# Designing a minibinder against ribosomal protein L19

The starting design is a helical minibinder of 72 residues, aimed at 50S ribosomal protein L19 from Candidatus Roizmanbacteria. Everything here is computational: the structures are models, and each outcome is a prediction, never an experimental measurement.

Target sequence: MANHIIVKDVDCKIGDTIKISYSFKEGDKFKKQIFQGILLAIKGEGNNRMITVRKLSHDNLGIERIFPVISPFIESVTVVKHGVVRRSKLYFIRKLSESELRDRLT

Starting binder: GLDERIERLFREAIAAARGFGDLNRIYVIFNYLYKANRDDPRLQAALDRIAPLLAEAEQRVQDEYERRRANQ

A model of the two together, with the target as the first chain:
Amino acid sequence: MANHIIVKDVDCKIGDTIKISYSFKEGDKFKKQIFQGILLAIKGEGNNRMITVRKLSHDNLGIERIFPVISPFIESVTVVKHGVVRRSKLYFIRKLSESELRDRLT
Amino acid sequence: GLDERIERLFREAIAAARGFGDLNRIYVIFNYLYKANRDDPRLQAALDRIAPLLAEAEQRVQDEYERRRANQ
């Protein structure tokens, strides 16, 4: 079972906090976005490989984003912090965030 | 020309894309053509015009994923 993946020549492990710089050219300018979070999952094989990154949030509002590994729009990836979160805790964080969000809204 | 035909085909594929699988198939071809035709400025320009449309399609697919996840 794969628990790490190379994205733009950077070795990312599940549980790491990674920063993804996302950009594309529009006219003579580059549009850029930064998404930073915990690498939760690696799915697929070969050209269908995708990673799921959950944004860090203090309010338990979880935003997860899927990044296809071969996306032309990934400019760079940086491992900000090597993971200290165990896989079982990653599933718990994912599930609890949804439940706690519902509780906060009601 | 060839650049216009390629651009038209990409626009059609992008408009039809509904999930990450569809996007990944487009990315394979897009990346290949970009790399294989580095010395063709007209084709490079056509691919540059396609890039923002492809990015918009990825955002559309991403938004749908988030909507479905939020409704679970």
């Amino acid at each position: 079972m794969a628990n790490h993946i190379i994205v733009k020549d950077v070795d990312c492990k599940i549980g790491d906090t990674i920063k993804i710089s996302y950009s594309f050219k529009e006219g003579d300018k580059f549009k850029k976005q930064i998404f930073q979070g915990i690498l939760l999952a690696i799915k697929g094989e070969g050209n269908n490989r995708m990673i799921t990154v959950r944004k860090l949030s203090h309010d338990n509002l979880g935003i997860e984003r899927i990044f296809p590994v071969i996306s032309p729009f990934i400019e760079s990836v940086t491992v900000v912090k090597h993971g200290v979160v165990r896989r079982s805790k990653l599933y718990f964080i994912r599930k609890l965030s949804e439940s706690e969000l519902r509780d906060r809204l009601t | 020309g060839l650049d216009e035909r390629i651009e038209r085909l990409f626009r059609e594929a992008i408009a039809a894309a509904r999930g990450f699988g569809d996007l990944n198939r487009i990315y394979v071809i897009f990346n290949y053509l970009y790399k294989a035709n580095r010395d063709d400025p007209r084709l490079q320009a056509a691919l540059d015009r396609i890039a923002p449309l492809l990015a918009e399609a990825e955002q559309r697919v991403q938004d749908e994923y988030e909507r479905r996840r939020a409704n679970q």

The binder sits on the target with two helices. From helix 2, F20 rests on target M50, I66 and P68, while Y27, F30 and N31 meet the target loop running from I70 to F73. From helix 3, L54 and A55 lie against target F73, and E58, Q62, Y65 and R69 make polar contacts with the target's strands.

Every substitution is in the binder, and each mutant is built on the best design so far and compared with it.

## Around the target's I70 to F73 loop

What happens with Y27F, in helix 2?

Prediction: binding is improved, and F27 is carried forward. The tyrosine lies against target P68, I70, S71, P72 and F73, and phenylalanine keeps all but F73. The contacts alone don't explain the gain, but the hydroxyl has no evident hydrogen-bond partner, so a plain ring may suit this mostly nonpolar surface better.

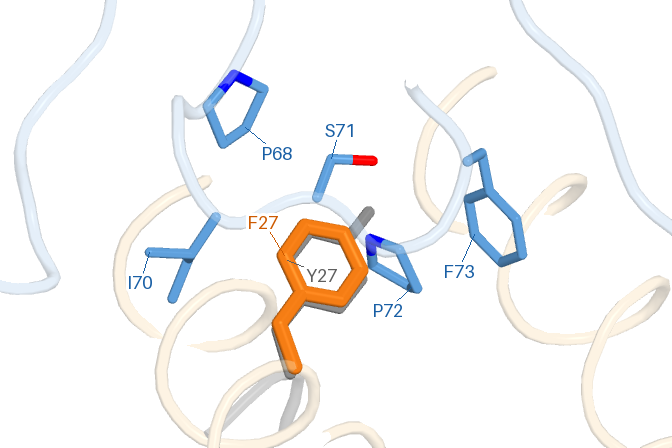
Y27F beside target P68, I70, S71, P72 and F73, with the old side chain in gray, the new one in orange and target residues in blue. Throughout, dashed lines are the polar contacts of just the one model drawn; a bond that most other predictions lack is treated as absent in the text.

How does a mutant with N31D and A55E fare?

Prediction: affinity decreases sharply, and the binder can no longer be placed reliably. N31 had hydrogen-bonded to the backbone of target I70, and A55 had touched target F24 and F73. Aspartate lacks asparagine's hydrogen-bond donor, and glutamate brings a charge to an aromatic patch. Either could be responsible.

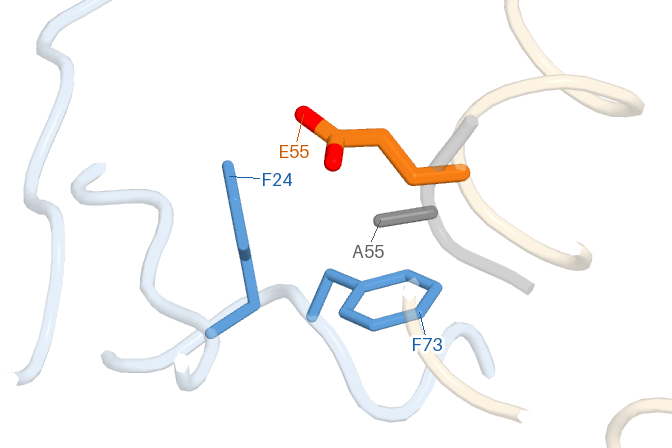
A55E with target F24 and F73.

What does A55M do in helix 3?

Prediction: binding is essentially unchanged, so A55 stays. Methionine meets the same target rings, F24 and F73, and its flexible, nonpolar chain seems to fit. Binder Q59 gains a hydrogen bond to target R65, but binder D48 loses its salt bridge to target K25, and binder P52 leaves target F24 and E26. These shifts may cancel.

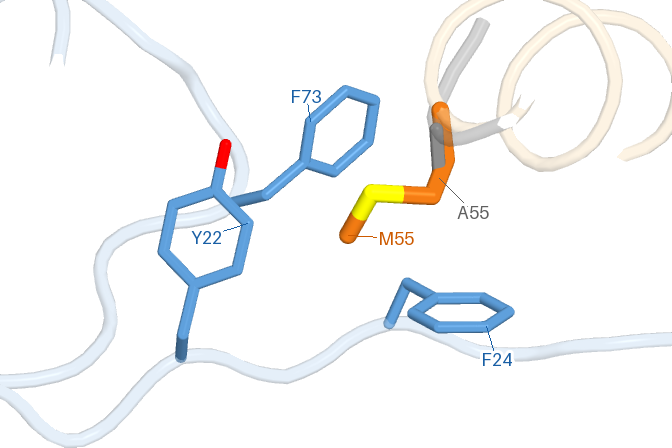
A55M with target Y22, F24 and F73.

What is the effect of N24H, in helix 2?

Prediction: the effect is strongly negative, with no dependable model of the complex. N24 only grazes target N47, N48, M50, P68 and I70, so its contacts offer little explanation. With neighbours on several sides, it may have no room for a ring.

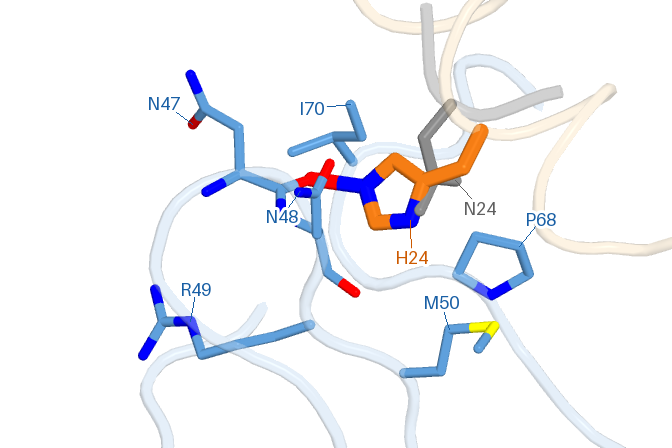
N24H among target N47, N48, R49, M50, P68 and I70.

What comes of combining F20E, F27Y, V28T and Q59S?

Prediction: this is expected to be a much weaker binder, and its position on the target becomes uncertain. F20E puts a charge where a ring had covered target M50, I66 and P68, making it a natural suspect, though it is not isolated. F27Y also undoes the earlier gain, V28T adds a hydroxyl beside target N47, and Q59S shortens a side chain that brushed target R65.

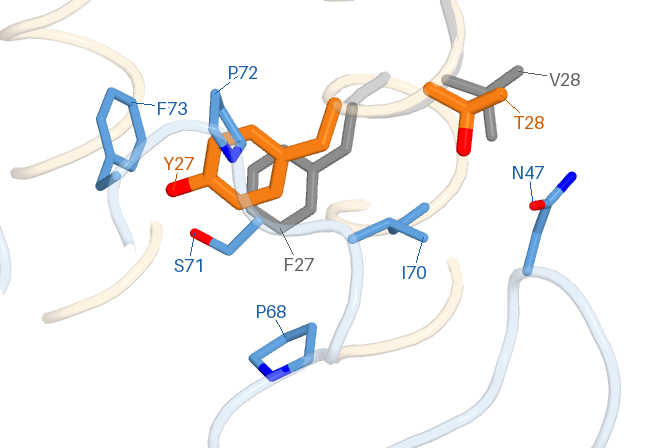
F27Y and V28T, laid onto the earlier design's pose, with target N47, P68, I70, S71, P72 and F73.

How about F30L, in helix 2?

Prediction: binding is greatly reduced, and no trustworthy binding mode emerges. Binder F30 had rested on target P72. Aromatic faces stack well against proline rings, and leucine, though also hydrophobic, probably cannot supply that flat surface.

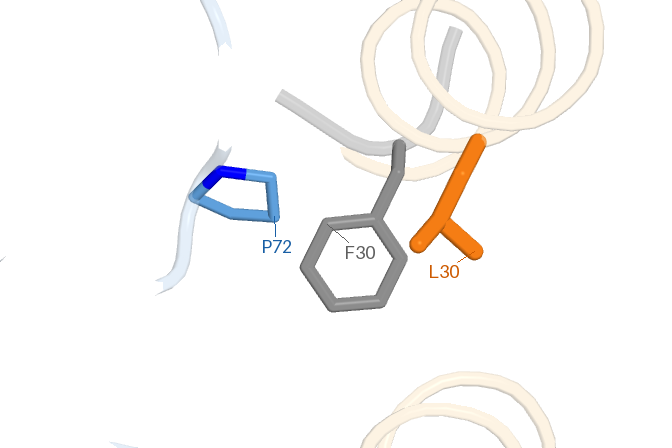
F30L next to target P72.

## The target's strands and the N48 loop

What does E66K do, near the end of helix 3?

Prediction: the substitution is neutral and is not kept. The glutamate only skims target I63, E64 and R65, whereas lysine hydrogen-bonds to the backbone of target E64. A bond at the edge of the interface may add little, since water competes for the same groups.

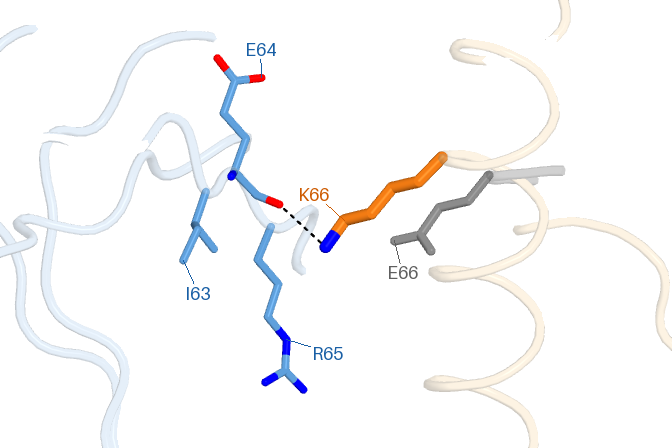
E66K with target I63, E64 and R65.

What happens when A55M is paired with E66Q?

Prediction: affinity increases, and both substitutions join the best design so far. M55 now reaches target K25 and F30 as well as F24 and F73, and Q66 hydrogen-bonds to the backbone of target E64. Binder P52 moves from target F24 and E26 to K25 and F30, while binder E56 replaces D48 as the salt-bridge partner of target K25.

A55M alone was neutral, as was a lysine making the same backbone bond at position 66. The gain may need both changes, but E66Q is never tested alone.

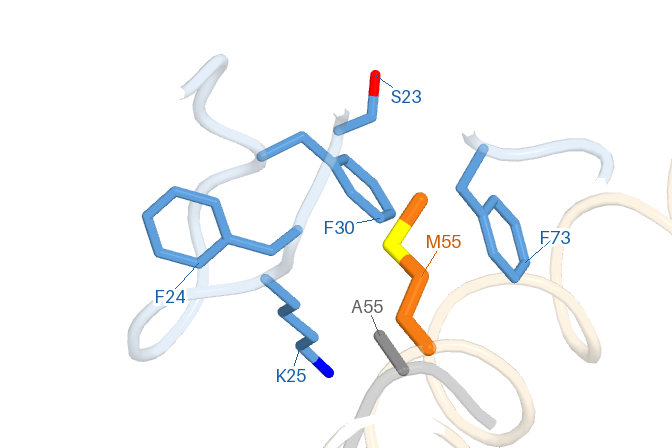
A55M with target S23, F24, K25, F30 and F73.

How do N24D and E56I fare together?

Prediction: the pair is strongly deleterious, leaving the complex poorly defined. Aspartate is about the size of asparagine, but it brings a charge close to target M50, P68 and I70. Isoleucine cannot keep the salt bridge from E56 to target K25. The two effects cannot be separated.

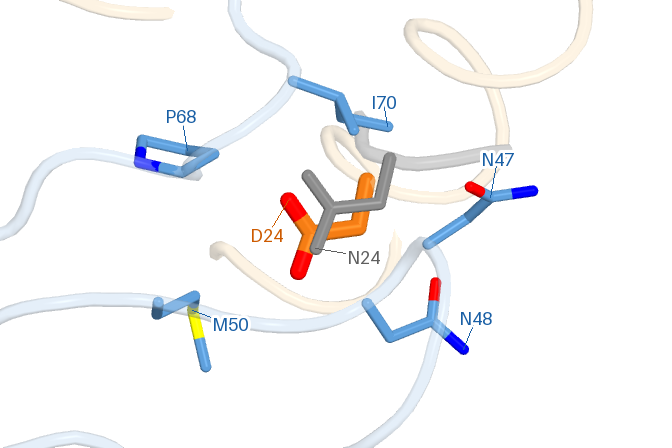
N24D among target N47, N48, M50, P68 and I70.

What about G21I, in helix 2?

Prediction: affinity stays about the same, and G21 remains. Glycine has no lasting contact with the target, and isoleucine just grazes target N48. There seems to be room here, but little for a hydrophobic side chain to grip.

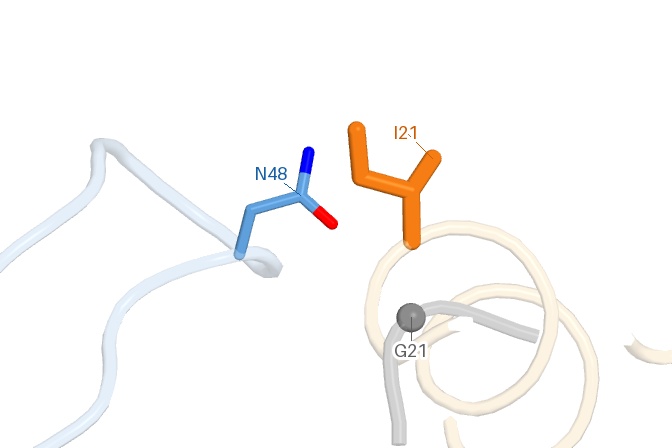
G21I near target N48.

## The M50 patch and the middle of helix 3

What is the result of F20G with A51S?

Prediction: binding is reduced. Glycine gives up the ring's packing against target M50, I66 and P68, while serine brushes target F73 much as alanine did. Binder E56 loses its salt bridge and Q62 some packing, and new contacts from binder F27, E58 and Y65 do not compensate. The missing ring is the likelier cause, although it is not tested separately.

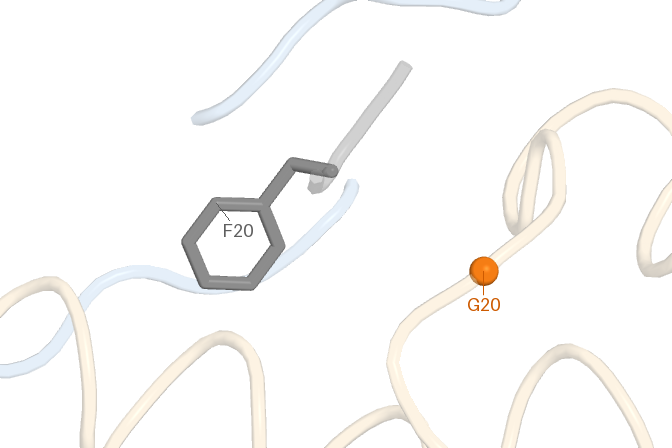
F20G, with the old binder laid onto the new pose and no target residue close enough to be drawn.

How does the set N24Q, A51L, E56S and Y65N perform?

Prediction: affinity falls steeply, and the binder finds no convincing placement. Glutamine lengthens the side chain near target P68 and I70, and leucine adds bulk beside target F73. Serine gives up the salt bridge to target K25, and asparagine removes the ring that lay on target I66. Any of these could contribute.

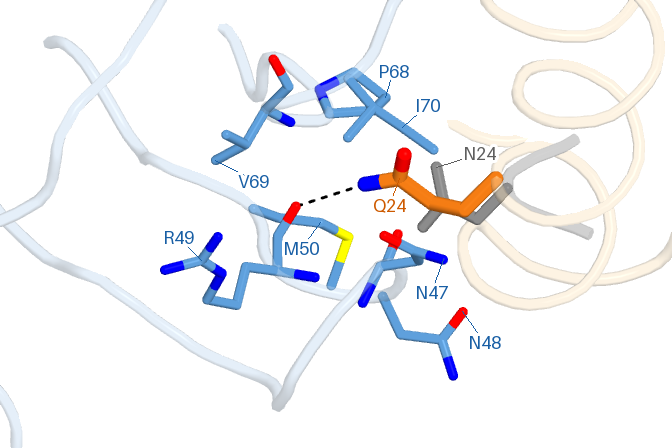
N24Q among target N47, N48, R49, M50, P68, V69 and I70.

What does E58D do, in helix 3?

Prediction: the mutant is expected to be a weaker binder. In the best design so far, E58 hydrogen-bonds to target S71. Aspartate forms a salt bridge with target R65 instead, and binder F27 picks up target F73. The charge is the same, so glutamate's longer reach may be what matters, although aspartate is also less favorable in a helix.

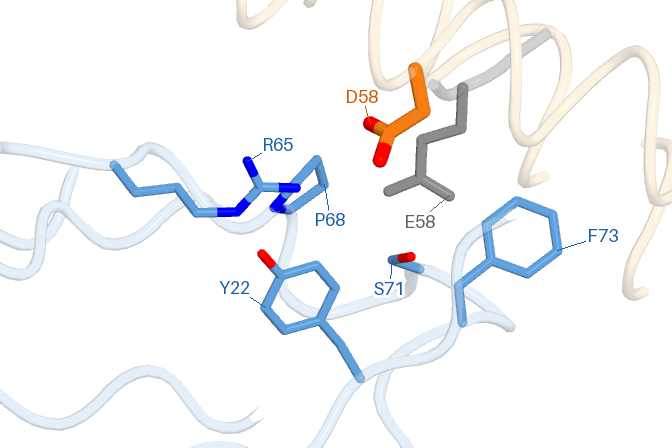
E58D with target Y22, R65, P68, S71 and F73.

What follows from E56P and Q62R?

Prediction: the effect is large and negative, with no reliable bound structure. Proline removes the salt bridge to target K25 and tends to disrupt helices. Q62 had lain against target R65 and I66 and hydrogen-bonded to the I66 backbone, so arginine there would bring one positive charge up to another. Both are plausible causes.

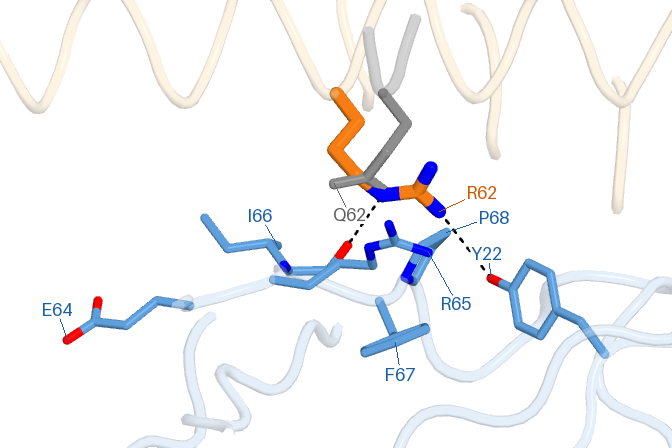
Q62R with target Y22, E64, R65, I66, F67 and P68.

How does a mutant carrying F20W, I26L, P52T and E56R compare?

Prediction: the combination is beneficial and becomes the best design so far. W20 covers target M50, I66 and P68 with a larger ring, while binder position 26 stays clear of the target. T52 swaps proline's packing on target K25 and F30 for a hydrogen bond to the K25 backbone. R56 forms a salt bridge with target E26, where glutamate had paired with target K25.

Elsewhere, binder F27 gains target F73, and binder Y65 and R69 add contacts with target E64. Binder M55 loses target F30, and binder E58 loses its bond to target S71. Broader packing and a more regular helix without proline may both help, but no single substitution can take the credit.

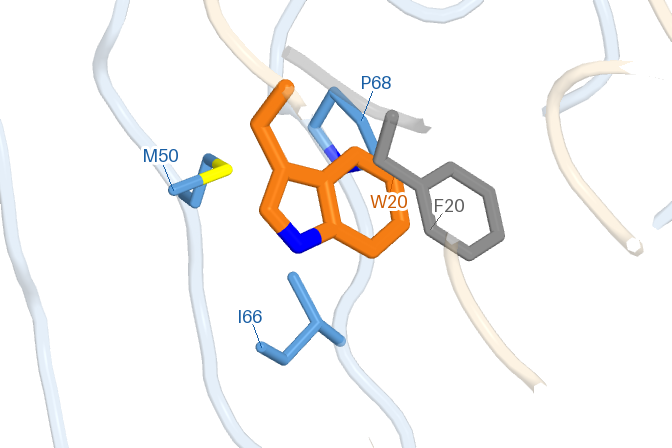
F20W with target M50, I66 and P68.

## Around target Y22, K25 and I66

What do L54F and E58Q do together?

Prediction: binding is sharply reduced, and the model cannot settle on an arrangement. L54 had rested against target F73, where a rigid ring may be too bulky. E58, which in the best design so far touches and hydrogen-bonds to target Y22, loses its charge and would be a weaker acceptor as glutamine. Which matters more is unresolved.

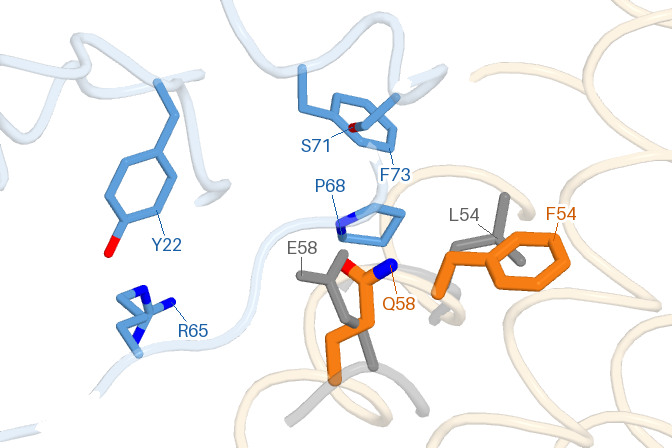
E58Q and L54F with target Y22, R65, P68, S71 and F73.

What about D48Y with Q59F, both in helix 3?

Prediction: affinity decreases. D48, again paired with target K25 in the best design so far, trades that salt bridge for tyrosine packing on target K25 and F30. F59 loses glutamine's light touch on target R65. Binder T52, R56 and E58 also lose their bonds to target K25, E26 and Y22, respectively, which suggests that the new packing cannot repay the lost polar network.

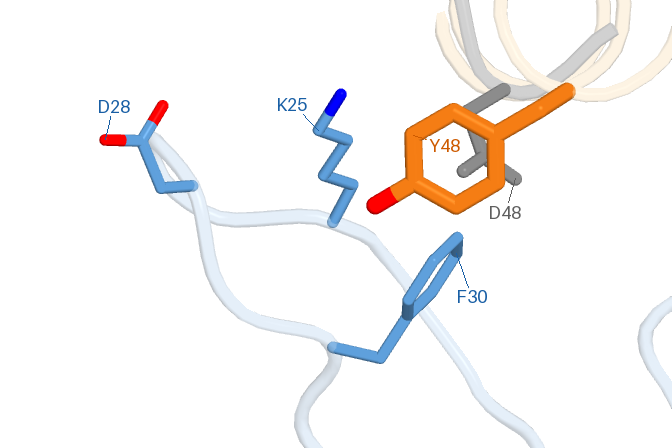
D48Y with target K25, D28 and F30.

How does N31F fare alongside E58D?

Prediction: this should be a far weaker binder, with no well-supported position on the target. Phenylalanine's side chain cannot make N31's hydrogen bond to the backbone of target I70, and aspartate may fall short of target Y22. E58D alone had a milder predicted cost in an earlier design, which hints that N31F adds to the damage.

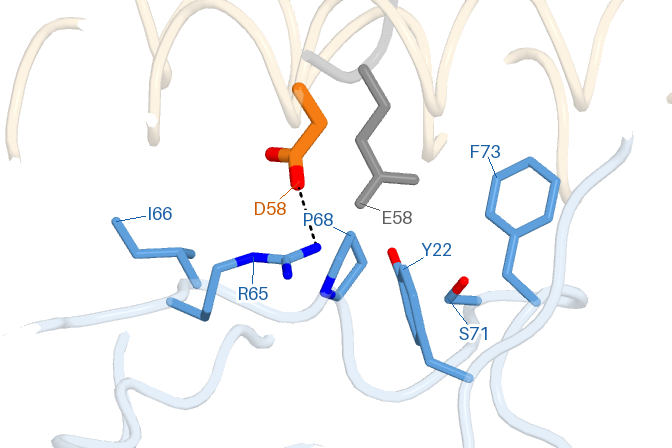
E58D with target Y22, R65, I66, P68, S71 and F73.

What happens with N24Y and Y65V?

Prediction: the pair is highly deleterious, and the binding mode is left undetermined. Tyrosine puts a large ring near target N47, N48, M50, P68 and I70. Valine cannot keep Y65's hydrogen bond to target E64 and offers less surface to target I66. The result fits the idea of a confined site at binder position 24, but Y65V could also explain it.

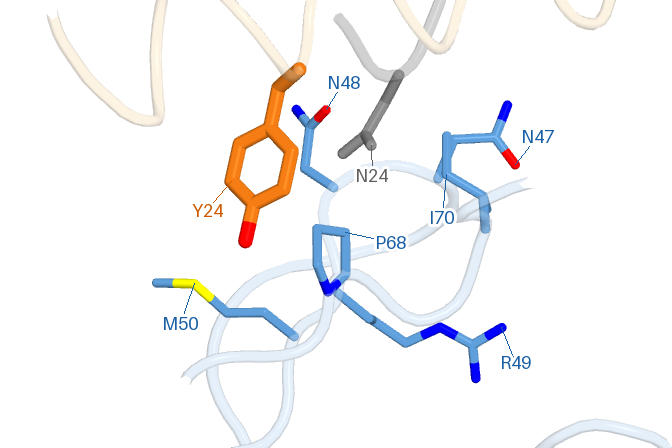
N24Y among target N47, N48, R49, M50, P68 and I70.

## The whole interface

The best design overall carries F20W, I26L, Y27F, P52T, A55M, E56R and E66Q. It is expected to be a much stronger binder than the starting design, and its interface is modelled with confidence.

Final binder: GLDERIERLFREAIAAARGWGDLNRLFVIFNYLYKANRDDPRLQAALDRIATLLMRAEQRVQDEYQRRRANQ

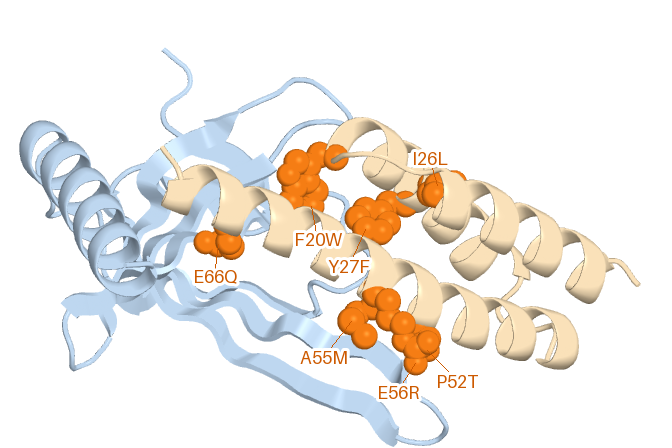
The final complex, with the target in pale blue, the binder in pale orange and side chains that differ from the start as orange spheres.

## What this target wants from a binder

On helix 2, the predictions favor aromatic side chains: a large ring at position 20 over target M50, I66 and P68, phenylalanine at 27 along the target's I70 to F73 loop, and phenylalanine at 30 against target P72. The evidence is most direct for 27 and 30, each changed alone. The predictions also favor keeping asparagine at binder positions 24 and 31. Every mutant altering either has far lower predicted affinity, though only N24H is a single substitution.

On helix 3, they favor nonpolar L54 and M55 by the target's F24 and F73 patch, surrounded by well-matched polar groups. Binder D48, T52 and R56 engage target K25 and E26, and a full-length glutamate at 58 reaches target Y22. Binder Q62, Y65, Q66 and R69 follow the target strand from E64 to I66. Most of these choices rest on combined substitutions, so their individual worth is less certain.

The predictions argue against putting charge on the hydrophobic patches, removing the binder's aromatic rings, crowding position 24, shortening E58, or trading the polar contacts around target K25 for bulk. Extra contacts at the rim, such as those from binder I21 or K66, bring no predicted benefit by themselves.